# Mutating a minibinder against DsrH

The target is the bacterial intracellular sulfur oxidation protein DsrH.

Target sequence: MLHTINKSSFERNSLKSCLNTIDDTSVVLLIEDGVISAAKNTNAPMIADLAAQGRVYALQGDVEARGISSKLADNIKLVDYAGFVDLVVEHGTAVSWV

Starting binder sequence: SDAGDTPAQKRRKHRLFLKMLRTLIRKYKRKLRRDPNLSRRQRRRIEREIRLMERFLKENGGKSWDEIVAALPNYGLANYVNIFRILFN

The predicted pose of the binder on its target:
């Protein structure tokens, strides 16, 4: 299952709630302000174990728009539009966390 | 669904959403043909998704954007509106 997070953990508990319910076959995609949680100097530790498993992605356009490309935590995978569609094909239904 | 959209914005969303579904169908069919590691459960899920999307396109592709959005839950495809909004909002 593909889980999408569009708010930083400073604004909402959405990322924490997602991590508490995610199963072993699911991945997380950070979008919009959610990509801020992947920056080294924010909530990157919250997702570190999942990222080490190759299960954390960030939408490239949103990372670039916020100027954090050079600040991304280790093991975060960037995807564009085509990469997002591939994630849907691989993991099925997208679940949005607001 | 998209309150405040102009008719032109709705026509654009209609075009792009249908293009997204057709792209997903092509990629799902390719995965069925080329991925040797698919389990039987994964194969059945993908086959079901293709059937639902193709049926949706046949039965609803000519409808308005608002009608399409309203119809998707009847096919179990409501999550594809969320995917679309992520990509185009």
């Amino acid at each position: 299952m593909l889980h999408t997070i569009n708010k930083s953990s400073f604004e909402r508990n959405s990322l924490k709630s997602c991590l508490n319910t995610i199963d072993d076959t699911s991945v997380v995609l950070l979008i919009e302000d959610g990509v801020i949680s992947a920056a080294k100097n924010t909530n990157a530790p919250m997702i570190a174990d999942l990222a080490a498993q190759g299960r954390v992605y960030a939408l490239q356009g949103d990372v670039e728009a916020r100027g954090i490309s050079s600040k991304l935590a280790d093991n975060i995978k960037l995807v564009d539009y085509a990469g997002f569609v591939d994630l849907v094909v691989e993991h099925g239904t997208a679940v949005s966390w607001v | 669904s998209d309150a405040g959209d102009t008719p032109a914005q709705k026509r654009r969303k209609h075009r792009l959403f249908l293009k997204m579904l057709r792209t997903l169908i092509r990629k799902y069919k390719r995965k069925l043909r080329r991925d040797p590691n698919l389990s039987r459960r994964q194969r059945r899920r993908i086959e079901r998704e293709i059937r639902l999307m193709e049926r949706f396109l046949k039965e609803n592709g000519g409808k308005s954007w608002d009608e399409i959005v309203a119809a998707l839950p009847n096919y179990g495809l409501a999550n594809y509106v969320n995917i679309f909004r992520i990509l185009f909002n």

Every structure here, and every gain, loss or tie in binding, is computed rather than measured.

## Step 1: p.Lys27Phe

The starting design is the first template, meaning the best design so far. Its Lys27, in helix 1, lies against target Val85 and Val89 and forms a salt bridge with target Asp86. Here's the deal with p.Lys27Phe: it is predicted to bind far worse.

No reliable bound structure emerges. Phenylalanine offers a nonpolar surface but cannot pair with aspartate, so the missing charge is a likely cause.

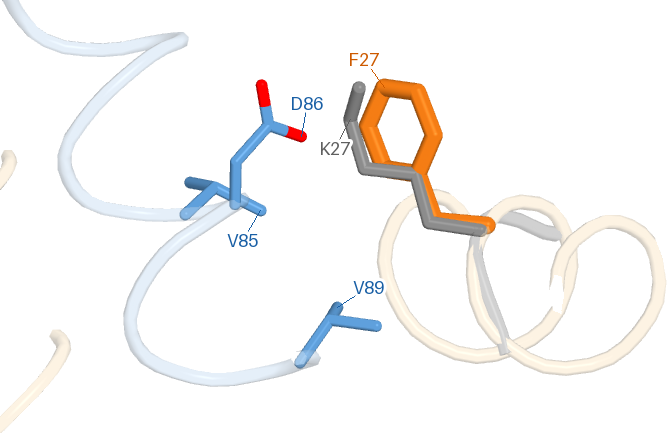
Binder p.Lys27Phe overlaid on the template's pose, with the old side chain gray, the new one orange, and target Val85, Asp86 and Val89 blue. Here and below, any dashes link polar atoms that lie close in one sampled model; only those that persist from model to model count as bonds in the text.

## Step 2: p.Lys27Glu

This mutation reverses the charge of the same binder lysine, the partner of target Asp86. For p.Lys27Glu, the modelled interface is much weaker than the template's.

The binder's placement becomes uncertain. Two neighboring carboxylates tend to repel, so the mutation probably turns an attraction into a penalty.

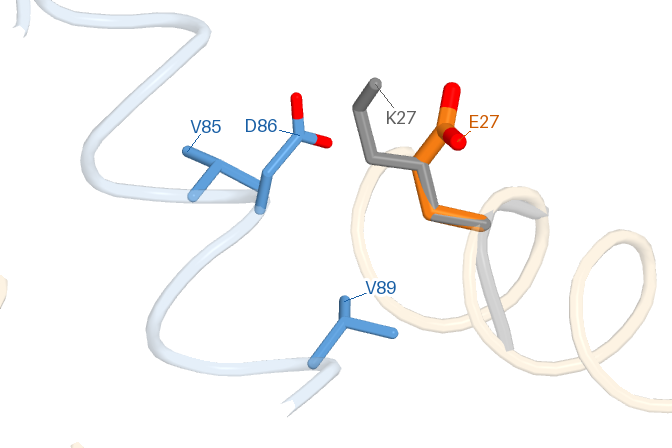
Binder p.Lys27Glu overlaid on the template's pose, beside target Val85, Asp86 and Val89.

## Step 3: p.Lys27Val

Binder Lys27, which touches target Val85 and Val89 as well as Asp86, now becomes a valine itself. Assessed for binding to the target, p.Lys27Val is expected to hold far less strongly than the template.

There is no dependable pose to inspect. Valine is short and neutral, and presumably gives up both lysine's reach and its salt bridge.

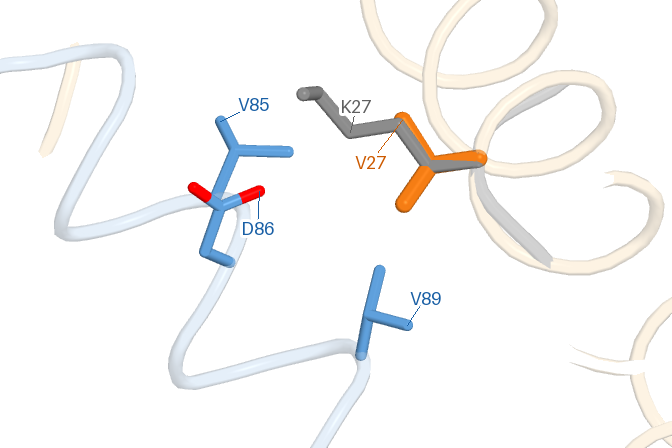
Binder p.Lys27Val set onto the template's pose, with target Val85, Asp86 and Val89.

## Step 4: p.Leu24Ala

Binder Leu24, about a turn earlier in helix 1, rests on target Val88. In silico, the affinity of p.Leu24Ala declines relative to the template.

The complex cannot be modelled with confidence. Trimming leucine to a methyl group likely removes nonpolar surface that shields the target valine from water.

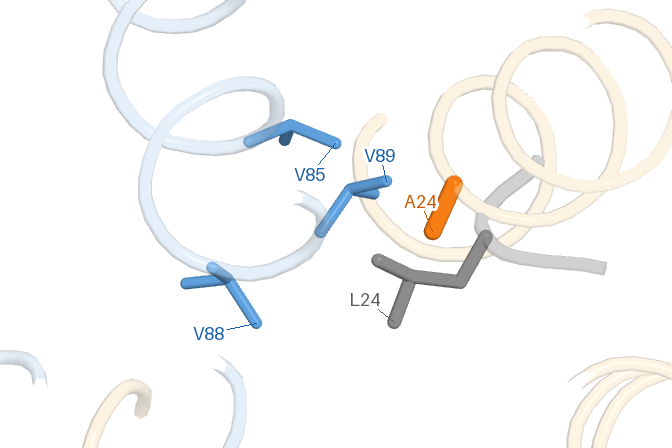
Binder p.Leu24Ala near target Val85, Val88 and Val89.

## Step 5: p.Leu24Tyr

An aromatic ring with a hydroxyl replaces binder Leu24 over target Val88. The upshot for p.Leu24Tyr is that predicted binding stays about the same, so the template keeps leucine.

Tyrosine spreads across target Val85, Val88 and Val89. The broader packing may be offset by the cost of bringing a polar hydroxyl near a greasy surface.

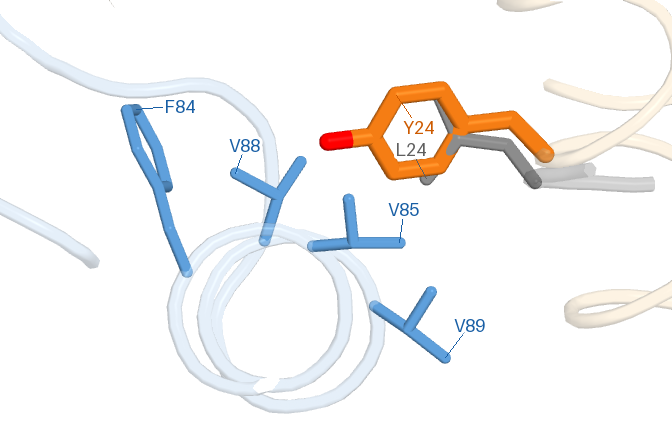
Binder p.Leu24Tyr with target Phe84, Val85, Val88 and Val89.

## Step 6: p.Arg45Lys

Arg45, in binder helix 2, only grazes target Gly92. For p.Arg45Lys, the interface is predicted to bind much as before, and the template is unchanged.

The lysine makes no lasting contact with the target. With the charge preserved and the original contact so marginal, there is probably little to lose.

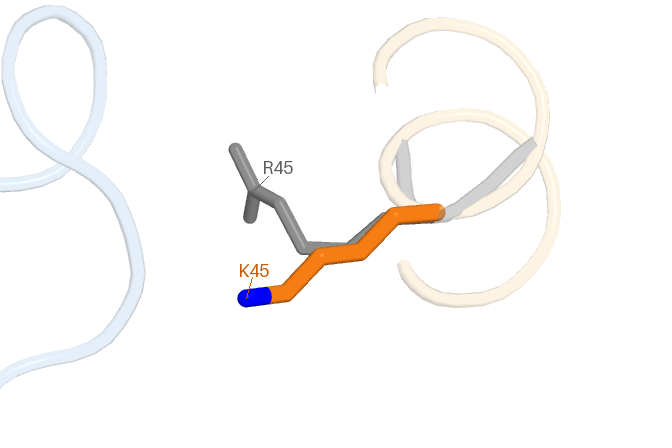
Binder p.Arg45Lys, with the old binder overlaid on the new pose and no target residue near enough to draw.

## Step 7: p.Lys27Ile

Back in helix 1, isoleucine takes the place of binder Lys27 beside target Val85, Asp86 and Val89. When binding is computed, p.Lys27Ile holds the target far less strongly than the template does.

Again no convincing pose appears. Being larger than valine does not rescue it, which suggests that nonpolar bulk cannot stand in for a long, positively charged side chain here.

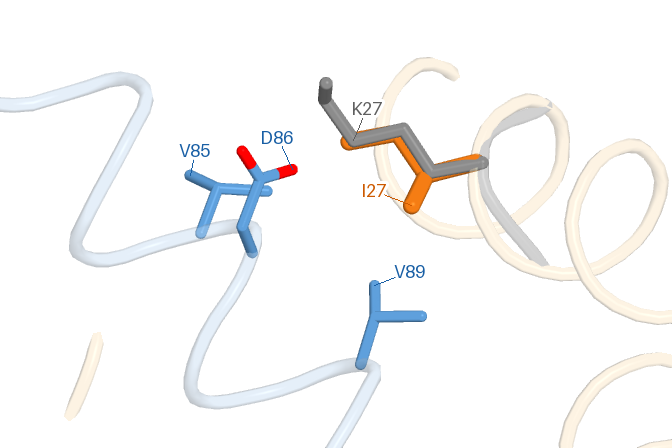
Binder p.Lys27Ile overlaid on the template's pose, next to target Val85, Asp86 and Val89.

## Step 8: p.Gln42Arg

Gln42, in binder helix 2, has no consistent contact with the target. The computed affinity of p.Gln42Arg is on par with the template's, and the mutation is not kept.

Arginine brushes target Val89, Glu90 and His91. A positive charge near glutamate can help, but this approach seems too glancing to matter.

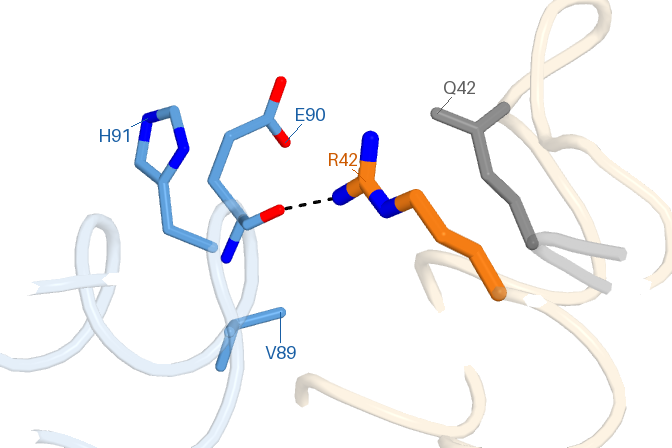
Binder p.Gln42Arg with target Val89, Glu90 and His91.

## Step 9: p.Leu24Glu

This step puts a negative charge where binder Leu24 meets target Val88. So here's the deal with p.Leu24Glu: its predicted binding is far worse.

The binder finds no well-defined position. A carboxylate is costly to pull out of water, and the target's valines likely offer nothing in return.

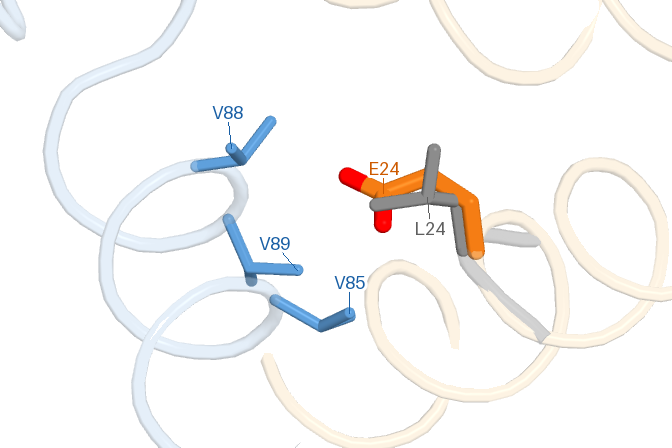
Binder p.Leu24Glu set onto the template's pose, near target Val85, Val88 and Val89.

## Step 10: p.Leu24Arg

Next, positively charged arginine replaces binder Leu24 at target Val88. For p.Leu24Arg, the modelled interface binds far worse.

This pose is also unreliable. Since both signs of charge fare badly, the trouble is probably charge itself on a nonpolar patch.

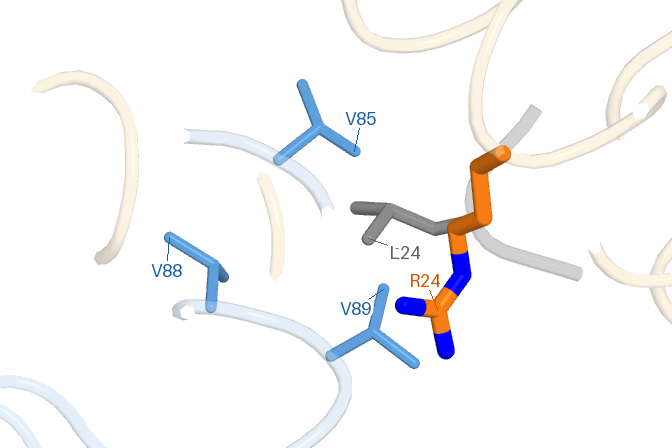
Binder p.Leu24Arg beside target Val85, Val88 and Val89.

## Step 11: p.Leu24Phe

Binder Leu24, still in contact with target Val88, becomes phenylalanine. Judged on predicted binding, p.Leu24Phe holds the target more strongly than the template, and it becomes the new template.

The ring keeps target Val88 and extends over Val85 and Val89. Tyrosine reaches the same residues without a gain, so the benefit plausibly comes from broad coverage with no hydroxyl to accommodate.

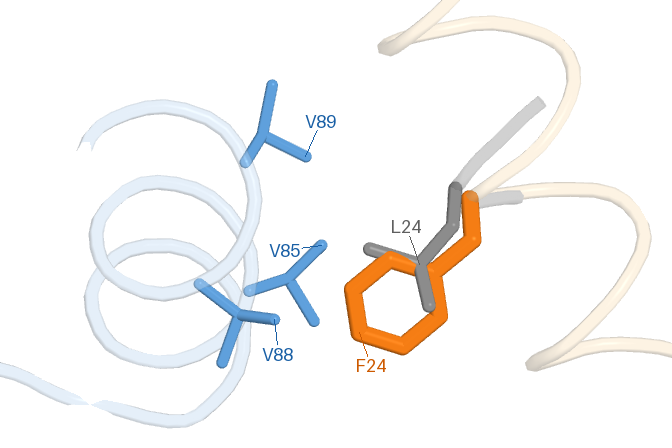
Binder p.Leu24Phe with target Val85, Val88 and Val89.

## Step 12: p.Phe24Met

The binder's new Phe24, spanning target Val85, Val88 and Val89, is exchanged for methionine. In silico, the affinity of p.Phe24Met falls below the template's, so Phe24 stays.

Methionine touches only target Val88, as leucine does. A slim, flexible chain apparently cannot cover this patch as well as a flat ring.

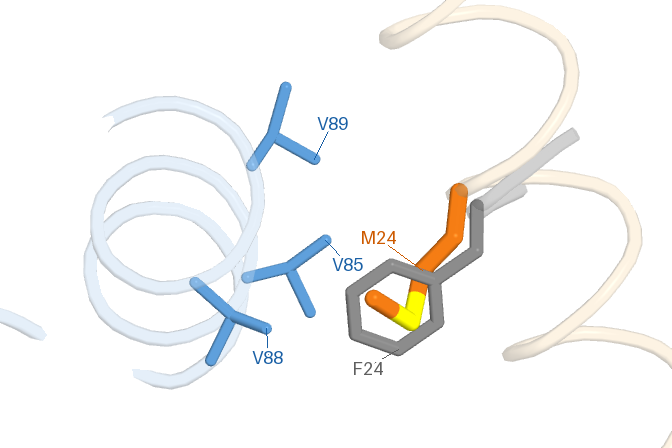
Binder p.Phe24Met with target Val85, Val88 and Val89.

## Step 13: p.Tyr28Leu

Tyr28, in binder helix 1, leans on target Val89. The story with p.Tyr28Leu is that it is expected to bind about equally well, and the template retains tyrosine.

Leucine preserves that contact. Elsewhere, binder Leu87 picks up target Val85, while binder Phe88 loses target Tyr81. Neither the ring nor the hydroxyl appears essential at position 28.

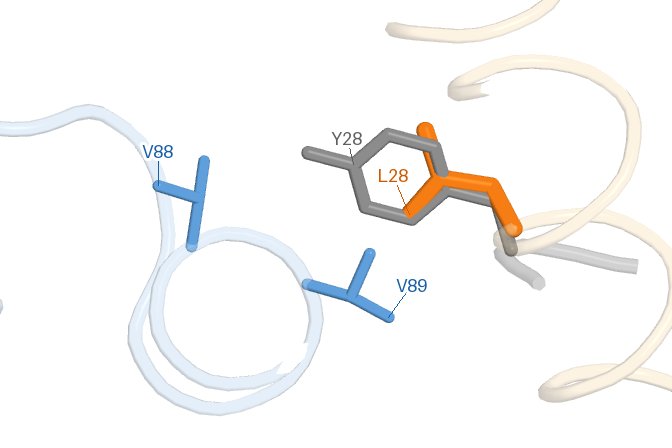
Binder p.Tyr28Leu near target Val88 and Val89.

## Step 14: p.Tyr28Ile

Leucine's isomer now replaces binder Tyr28 at target Val89. For p.Tyr28Ile, the interface is predicted to be far weaker.

With no trustworthy pose, contacts cannot explain the gap between the isomers. One possibility is shape: isoleucine branches right beside the backbone, which restricts how it can sit in a helix.

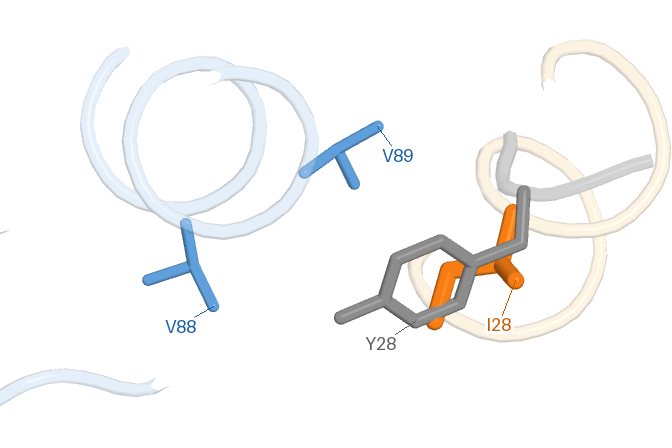
Binder p.Tyr28Ile near target Val88 and Val89.

## Step 15: p.Lys27Arg

In the current template, binder Lys27 lies along target Val85 and pairs with Asp86. Assessed for binding, p.Lys27Arg is predicted to hold more strongly, and it joins Phe24 in the template.

Arginine keeps both interactions, and binder Arg30 gains its own salt bridge to target Asp86. Of the replacements tried here, only arginine retains length and positive charge. Its broad guanidinium group, together with the neighboring bridge, may account for the gain.

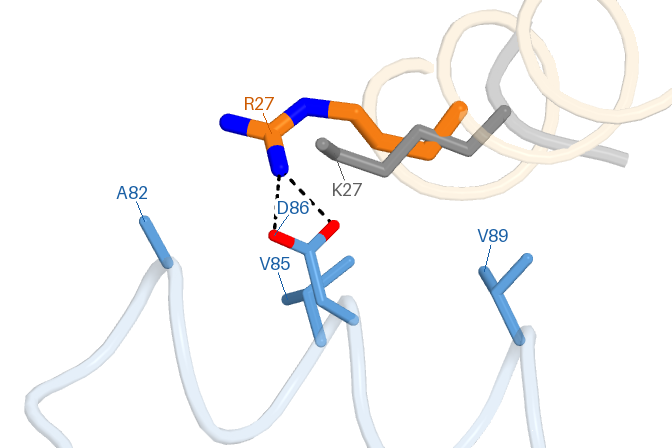
Binder p.Lys27Arg with target Ala82, Val85, Asp86 and Val89.

## Step 16: p.Tyr80Phe

Tyr80, in binder helix 4, sits against Thr93 in a target loop, and this mutation removes just its hydroxyl. The computed affinity of p.Tyr80Phe drops relative to the template, so tyrosine stays.

Phenylalanine has no persistent target contact. Meanwhile, target Tyr81 loses binder Phe88 and gains binder Leu16. The hydroxyl may help seat the ring by the polar threonine, though no specific hydrogen bond is evident.

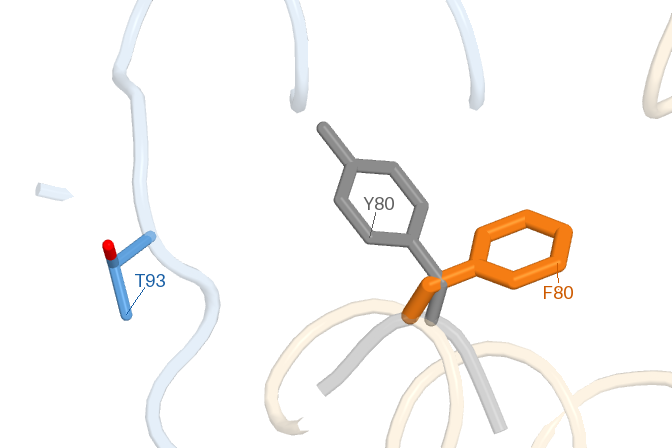
Binder p.Tyr80Phe with target Thr93.

## Step 17: p.Ile83Asp

Ile83, in binder helix 4, nestles against target Phe84 and Val88, and it becomes a small, charged aspartate. Here's the deal with p.Ile83Asp: it is predicted to bind far better, and it becomes the template.

Aspartate keeps those contacts, adds target Thr93 and hydrogen-bonds to the backbone of target Ala94. Binder Asn82 also gains a bond to that backbone, while binder Thr23 meets target Tyr81 and binder Ile86 meets target Thr4. Binder Asn79 loses its hydrogen bond to target Thr93.

The likely lesson is that a carboxylate can pay its way beside a nonpolar patch when a loop backbone supplies a partner.

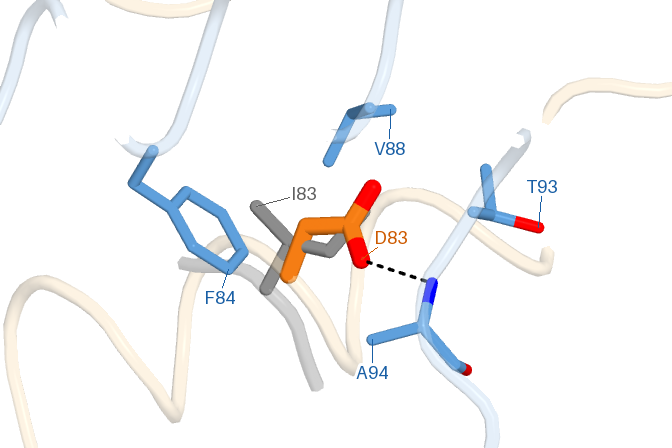
Binder p.Ile83Asp with target Phe84, Val88, Thr93 and Ala94.

## Step 18: p.Ile86Trp

Binder Ile86, a turn further along helix 4, fits against target Thr4, Ile31 and Phe84. For p.Ile86Trp, the modelled interface binds far worse, and the template stands.

Tryptophan keeps target Phe84 but trades Thr4 and Ile31 for Leu59 and Tyr81. Binder Arg45 gains hydrogen bonds to the backbone of target Val89 and Glu90, and binder Tyr80 reaches target Val88. However, binder Thr23, Arg30 and Asn82 lose their respective links to target Tyr81, Asp86 and Ala94. The ring is probably too large for isoleucine's niche and shifts the binder.

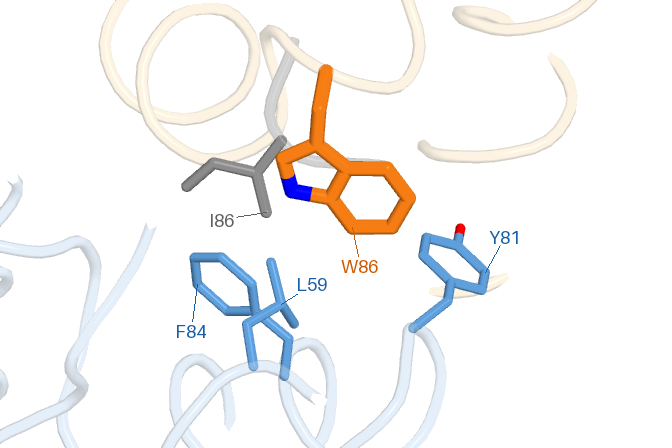
Binder p.Ile86Trp with target Leu59, Tyr81 and Phe84, the old binder overlaid on the new pose.

## The resulting design

The best design overall comes from step 17 and carries p.Leu24Phe, p.Lys27Arg and p.Ile83Asp. It is predicted to bind far better than the start, with a confidently modelled interface.

Final binder sequence: SDAGDTPAQKRRKHRLFLKMLRTFIRRYKRKLRRDPNLSRRQRRRIEREIRLMERFLKENGGKSWDEIVAALPNYGLANYVNDFRILFN

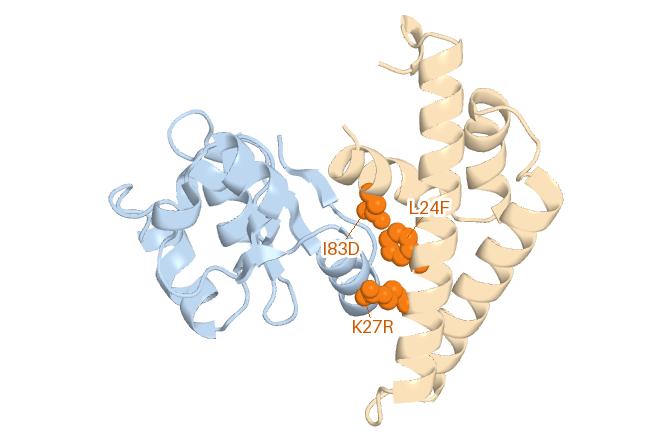
The whole final complex, with the target pale blue, the binder pale orange and the side chains that differ from the start as orange spheres.

## What DsrH wants from a binder

On binder helix 1, the predictions favor nonpolar cover for target Val85, Val88 and Val89. Phenylalanine does best at position 24, where alanine costs and either charge costs heavily. Position 28 accepts tyrosine or leucine, but not isoleucine. Position 27 calls for a long, positive side chain facing target Asp86, preferably arginine, and the nonpolar and acidic replacements all fare far worse. Binder Arg30 and Lys31 add modelled salt bridges to target Asp86 and Glu90, respectively.

On binder helix 4, the predictions favor tyrosine at 80 against target Thr93, aspartate at 83 to engage the backbone of target Ala94, and compact isoleucine at 86 against target Thr4, Ile31 and Phe84. Binder Leu87 and Phe88, never mutated here, complete the packing around target Tyr81. The mutations in helix 2 change little, so the priorities lie in helices 1 and 4: keep charge out of position 24, preserve the positive charge at 27 and the hydroxyl at 80, and avoid a side chain as bulky as tryptophan at 86.